# Fitting a nanobody to an aromatic loop of a general stress protein

A tryptophan sits in a short loop just past the end of a helix, with an aspartate beside it and several other aromatic residues nearby. This patch, together with a second helix end and the polar loop that follows it, forms the site on our target, a general stress protein from Balneolaceae. All structures and outcomes here come from computation, and none from measurement.

Target sequence: MSLGSQKKKLLKRLQWTFQVEGMNVVMFFGILLFINFHYGFWDYIFLSYGLILMCYILFQGTYYWWVKFSSLNEKPIFERTILSRFRAFKKHNRVAIGLIPIILLIQWYISGKSLNGDNLFGWAIFANLFAICEYINYYHKQLMYDNRNDLDYLLQNRQLKEASLHKDLRDNKI

Starting nanobody (VHH): DVQLVESGGGLVQPGGSLRLSCAASESIVKYFSMAWYRQGPGEQRELVAVIYAKGVINYADSVKGRFTISRDNAKNMVYLLMSNLRPEDTAVYYCNRRNSGPWGQGTQVTVSS

Numbering runs sequentially along each chain and follows no antibody scheme. In the starting model, the binder's CDR1 loop meets target Trp42, Asp43 and Ile110. CDR2 lies against target residues Phe37 to Gly40, and CDR3 reaches the stretch from Ile110 to Asp118. Each mutant is made from the best design so far and compared with it.

## Tyr52Glu

Replacing Tyr52 in CDR2 with glutamate is predicted to impair binding severely. The binder's tyrosine rests against target Tyr39, whereas the mutant cannot be placed on the target with confidence. A carboxylate is probably a poor substitute for a ring here, since it offers little packing surface and is costly to remove from water. Tyr52 stays.

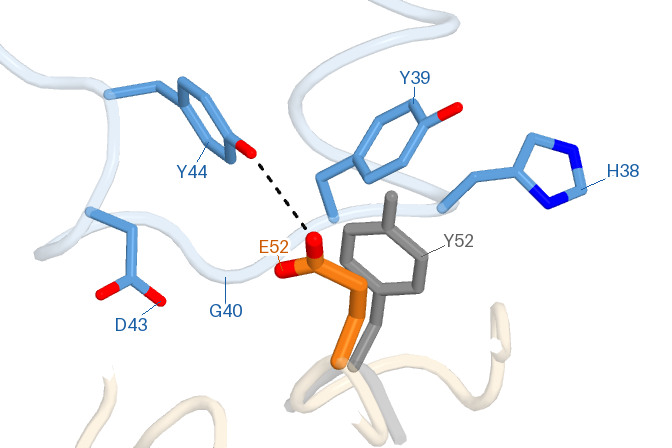
Tyr52Glu, with the old side chain in gray, the new one in orange, and target His38, Tyr39, Gly40, Asp43 and Tyr44 in blue. In every panel, a dashed line is a polar contact in that particular model; the text goes by what most predictions agree on, which may be fewer bonds.

## Phe32Asn

The CDR1 mutant Phe32Asn ranks far lower than the starting design. Phe32 touches both Trp42 and Ile110 of the target, bridging the two segments of the site. With asparagine, no reliable complex emerges, which suggests that a small polar amide cannot serve as that hydrophobic bridge. The substitution is dropped.

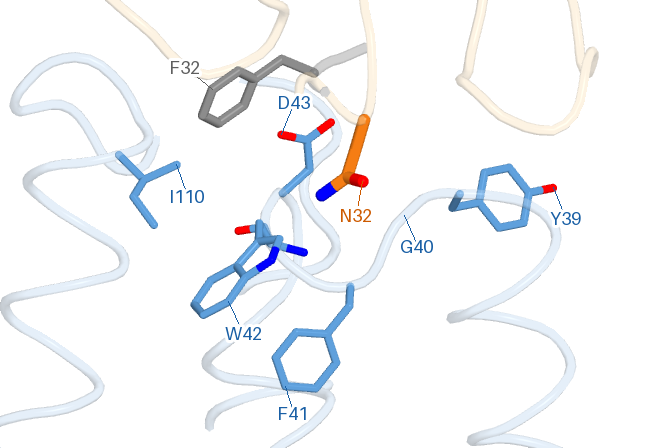
Phe32Asn, shown with target residues Tyr39 to Asp43 and Ile110.

## Ala53Leu

For Ala53Leu in CDR2, the predicted effect is strongly negative. The alanine's backbone hydrogen-bonds to the backbone of target Tyr39, so the chains run close together. Leucine could in principle make the same bond, but its bulk may prevent the approach. The mutant's placement is too uncertain to confirm this, and alanine is retained.

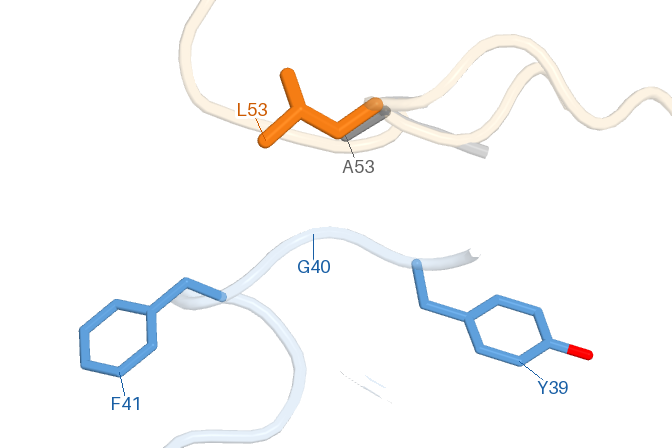
Ala53Leu beside target Tyr39, Gly40 and Phe41.

## Ser33Arg and Asn99Leu

Together, Ser33Arg in CDR1 and Asn99Leu in CDR3 are predicted to be roughly neutral. Ser33 hydrogen-bonds to target Asp43 through both backbone and side chain. Arginine keeps the backbone bond, adds a hydrogen bond to target Tyr44 and forms a salt bridge with target Asp118. Leu99 gives up the asparagine's contact with target Gly117 and only grazes Asp118.

Meanwhile, binder Arg98 loses its own salt bridge to Asp118, so the new charge pair may simply replace an old one. The separate effects of the substitutions are unknown, and neither is carried forward.

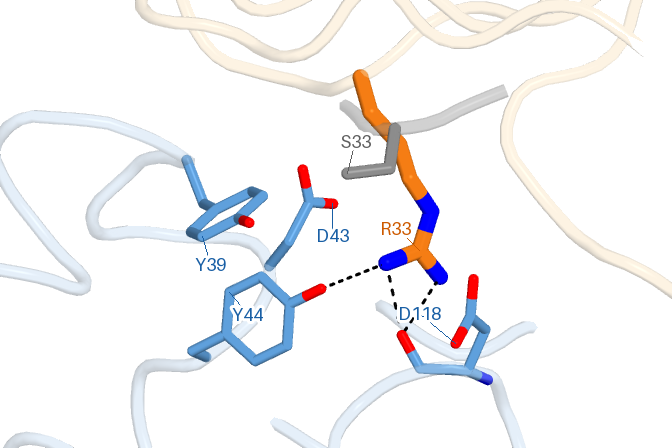
Ser33Arg with target Tyr39, Asp43, Tyr44 and Asp118.

## Lys54Tyr

Tyrosine in place of CDR2's Lys54 is predicted to diminish binding greatly. The lysine lies along target Phe37, His38, Tyr39 and Gly40, where the helix ends, while the mutant finds no dependable binding position. The C-terminal end of a helix exposes carbonyl oxygens, which plausibly suit a flexible, positive side chain better than a rigid ring. The starting design remains the best so far.

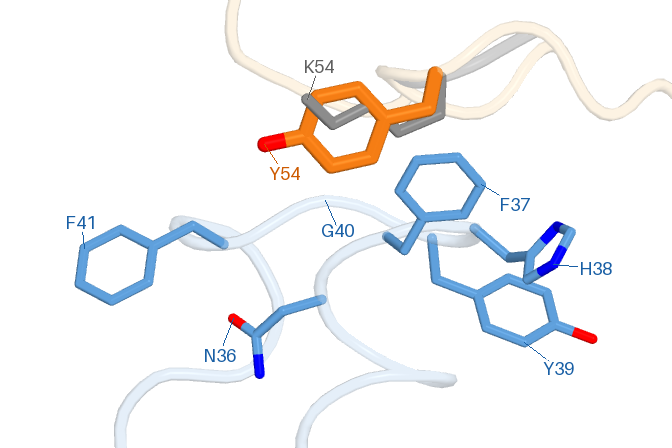
Lys54Tyr alongside target residues Asn36 to Phe41.

## Ser100Asn

Ser100Asn, in CDR3, is predicted to improve binding. The serine hydrogen-bonds to the backbone of target Ser111. Asparagine engages the loop further along, lying against target Asn116 and bonding to its backbone, while its own backbone bonds to target Ser114.

Elsewhere, binder Phe32 and Asn99 gain contacts with target Asp43, although Arg98 loses its salt bridge and Asn99 leaves target Gly117. The longer amide seems better able to reach this loop's backbone. This mutant becomes the best design so far.

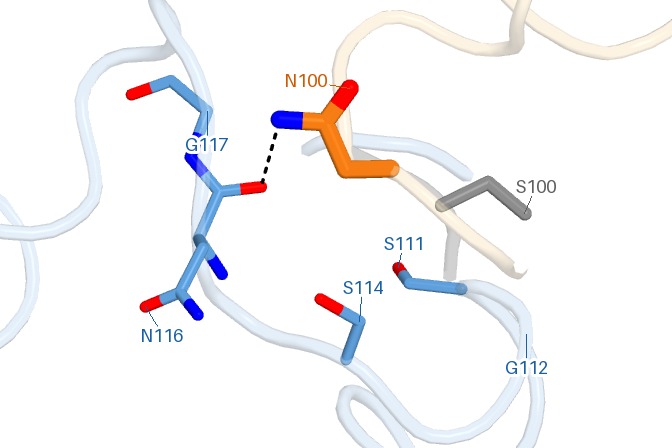
Ser100Asn among target Ser111, Gly112, Ser114, Asn116 and Gly117.

## Tyr31Lys and Lys54Arg

The mutant combining Tyr31Lys in CDR1 with Lys54Arg in CDR2 ranks higher. Lys31 leans on target Trp42 as the tyrosine does, a reminder that lysine has a long hydrocarbon stem. Arg54 preserves the contacts with target His38, Tyr39 and Gly40, and also touches Phe37 and hydrogen-bonds to the backbone of Asn36.

Target Asp118 gains a hydrogen bond from binder Tyr37 and recovers its salt bridge with Arg98. Arginine capping the helix end is an attractive explanation, but neither substitution is tested alone, so the credit belongs to the pair. Both are kept.

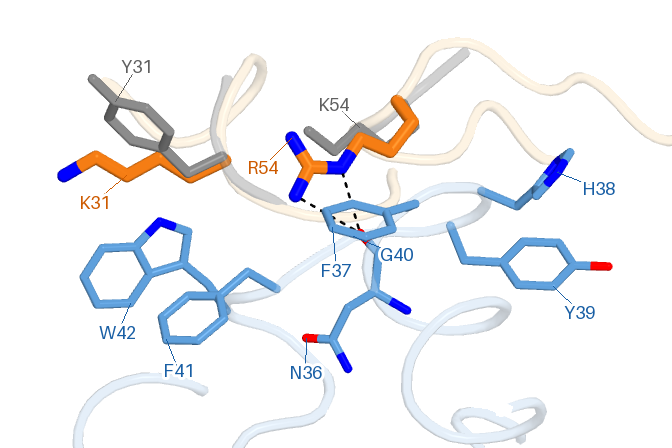
Lys54Arg and Tyr31Lys with target residues Asn36 to Trp42.

## Val56Met and Pro102Arg

Pairing Val56Met in CDR2 with Pro102Arg in CDR3 is predicted to be strongly deleterious. Val56 only brushes target His38 and Tyr39, and methionine makes fuller contact with them. Pro102 lightly touches target Gly112, whereas arginine finds no lasting partner.

Binder Tyr37 and Arg98 lose hydrogen bonds to target Asp118, and Asn99 loses its bond to the backbone of target Ser111. Removing a rigid proline may unsettle CDR3, though the methionine could also be responsible. Both are discarded.

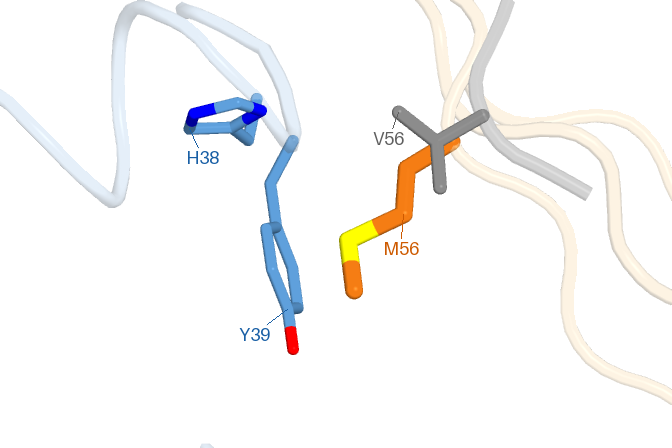
Val56Met next to target His38 and Tyr39.

## Arg54Asn

With Arg54Asn, the design ranks far lower. Arginine stretches across the target's helix end to the backbone of Asn36, but the asparagine mutant yields no trustworthy complex. An amide can donate hydrogen bonds too, so the missing ingredient is probably length, positive charge or both. Arg54 is retained.

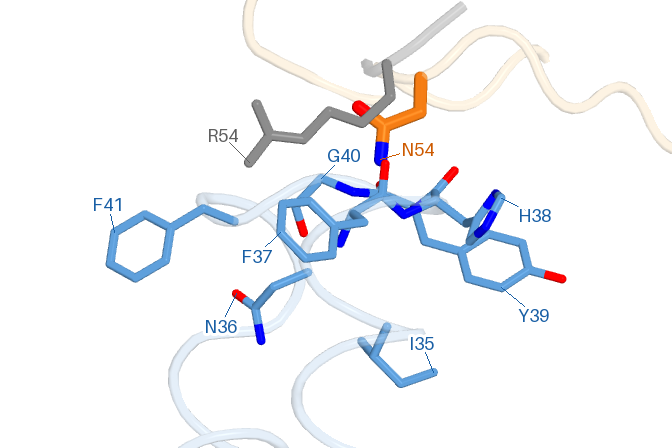
Arg54Asn with target residues Ile35 to Phe41.

## Arg97Asp

The charge reversal Arg97Asp in CDR3 has a large negative predicted effect. Arg97 hydrogen-bonds to the backbone of target Ile110 and sits against Ser111, at the site's other helix end. The mutant's binding geometry is uncertain. Aspartate is short and, when ionized, cannot donate a side-chain hydrogen bond to a carbonyl, which may explain the loss. Arginine stays.

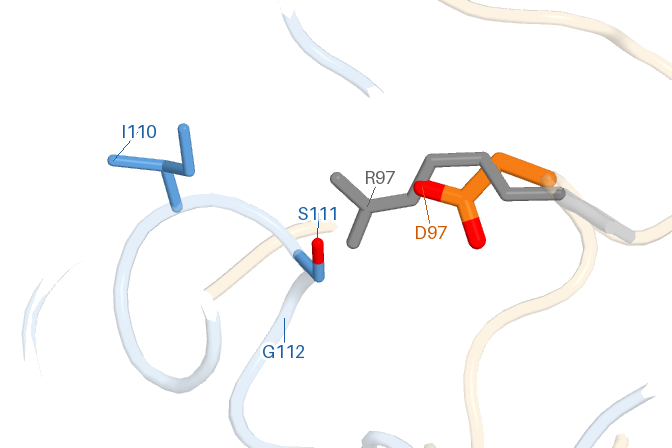
Arg97Asp laid onto the earlier design's pose, with target Ile110, Ser111 and Gly112.

## Phe32Ile

Phe32Ile is predicted to impair binding. The phenylalanine ring fits against target Trp42, Asp43 and Ile110, all of which isoleucine scarcely reaches. Binder Lys31 also loses its contact with target Trp42, as do Arg54 with Gly40 and Asn99 with Ser114.

The penalty is milder than with asparagine, albeit in a different background. Hydrophobicity therefore seems to help, while the ring's breadth completes the fit. Phe32 is kept.

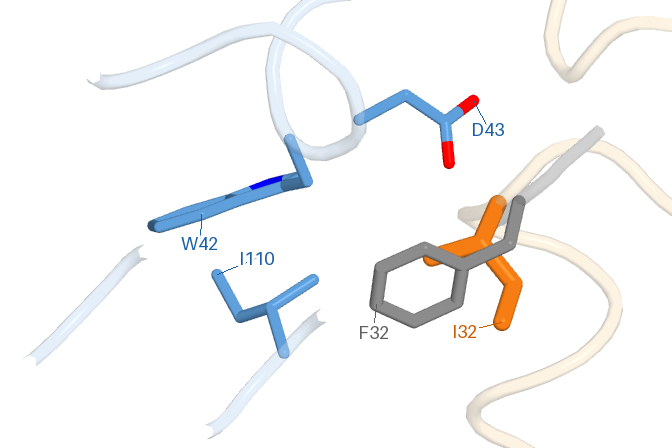
Phe32Ile facing target Trp42, Asp43 and Ile110.

## Tyr52Asp

Changing Tyr52 to aspartate is predicted to diminish binding sharply. The substitution removes the ring that meets target Tyr39 and, as with glutamate, leaves no convincing docked arrangement. Lost packing and added negative charge could each contribute, and the mutant is set aside.

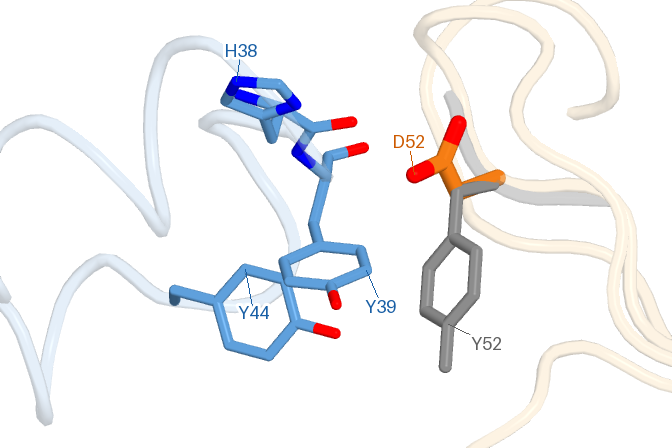
Tyr52Asp superimposed on the earlier design's pose, with target His38, Tyr39 and Tyr44.

## Ser33Asn

In CDR1, Ser33Asn is predicted to boost binding. Like serine, asparagine bonds to target Asp43 through backbone and side chain. It also nestles against that residue and extends hydrogen bonds to target Tyr44 and Asn119.

An amide both donates and accepts, and here it links the two segments of the site. That apparently outweighs the contacts lost between binder Asn99 and target Ser111, and between the Asn100 backbone and target Ser114. Asn33 joins the best design so far.

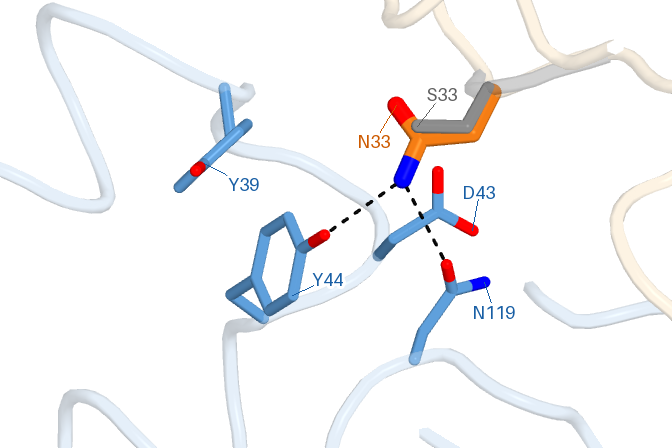
Ser33Asn among target Tyr39, Asp43, Tyr44 and Asn119.

## Tyr52Asp with Asn33 in place

Repeated on the updated design, Tyr52Asp again ranks far lower. Tyr52 still lies against target Tyr39 in the parent, and the mutant again has no well-defined position on the target. The added hydrogen bonds in CDR1 do not appear to compensate for this change in CDR2, so tyrosine remains.

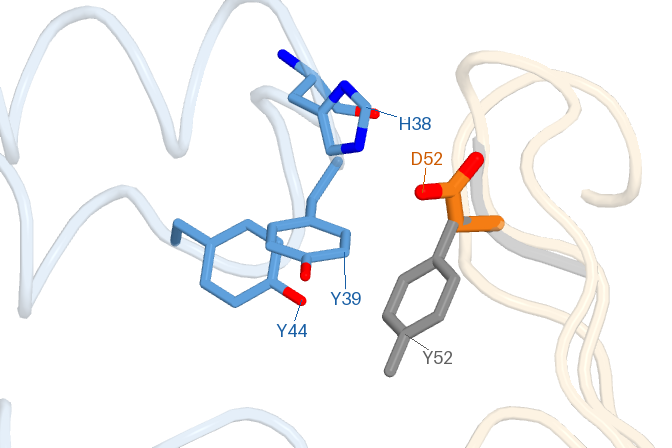
Tyr52Asp overlaid on the earlier design's pose, near target His38, Tyr39 and Tyr44.

## Phe32Asn with Asn33 in place

In this background too, Phe32Asn is predicted to be highly deleterious. Without the ring spanning target Trp42, Asp43 and Ile110, the complex cannot be modelled reliably. Neighboring positions seem to have distinct needs: asparagine suits the polar partners of position 33, but not the largely hydrophobic partners of position 32. The substitution is rejected.

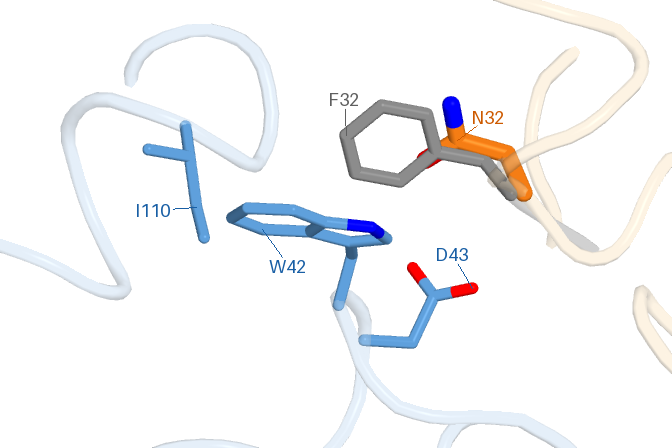
Phe32Asn placed on the earlier design's pose, with target Trp42, Asp43 and Ile110.

## Arg54Ser

Shortening Arg54 to serine is predicted to impair binding greatly. Serine keeps the backbone bond to target Tyr39, touches His38 and Tyr39, and hydrogen-bonds to the His38 backbone. However, it misses Asn36, Phe37 and Gly40. Binder Asn100 regains its backbone bond to target Ser114, apparently too little to offset the reduced coverage of the helix end. Arg54 stays.

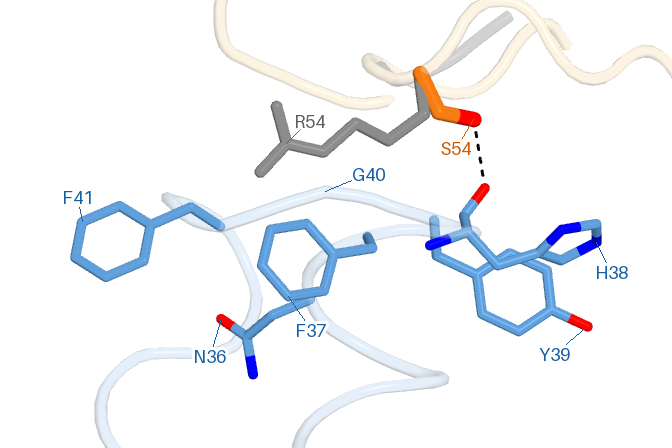
Arg54Ser alongside target residues Asn36 to Phe41.

## The resulting design

The best design overall carries Tyr31Lys, Ser33Asn, Lys54Arg and Ser100Asn. It ranks far higher than the start, and its interface is predicted with confidence.

Final sequence: DVQLVESGGGLVQPGGSLRLSCAASESIVKKFNMAWYRQGPGEQRELVAVIYARGVINYADSVKGRFTISRDNAKNMVYLLMSNLRPEDTAVYYCNRRNNGPWGQGTQVTVSS

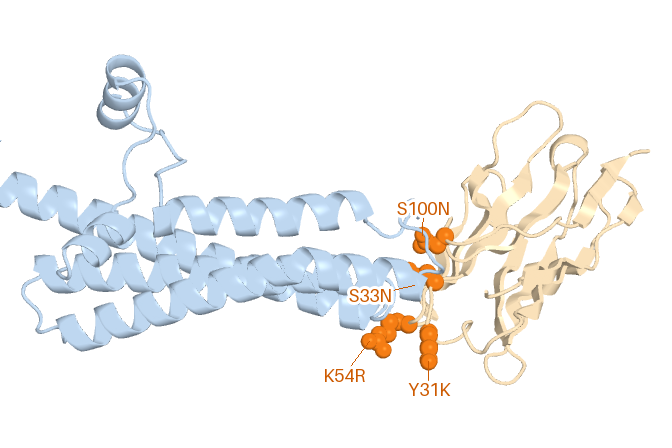
The whole final complex, with the target in pale blue, the binder in pale orange and the side chains that differ from the start as orange spheres.

## What this target wants from a binder

The predictions favor aromatic anchors at binder positions 32 and 52: phenylalanine against target Trp42 and Ile110, and tyrosine against target Tyr39. They favor a small residue at 53, where the backbones meet, and a long, positive side chain at 54, across the helix end. The best design has arginine there, adopted together with lysine at 31.

Toward the polar loops, asparagine is preferred to serine at 33 and 100. In the final model, Asn33 bonds to target Asp43, Tyr44 and Asn119, Asn100 bonds to target Ser114 and Gly117, and Arg98 pairs its backbone with that of target Asp118. Arginine is also favored over aspartate at 97, although its earlier contacts are not part of the final interface.

The predictions argue against acidic residues at 52 or 97, losing the ring at 32, leucine's bulk at 53, short or aromatic side chains at 54, and the combination of Met56 with Arg102.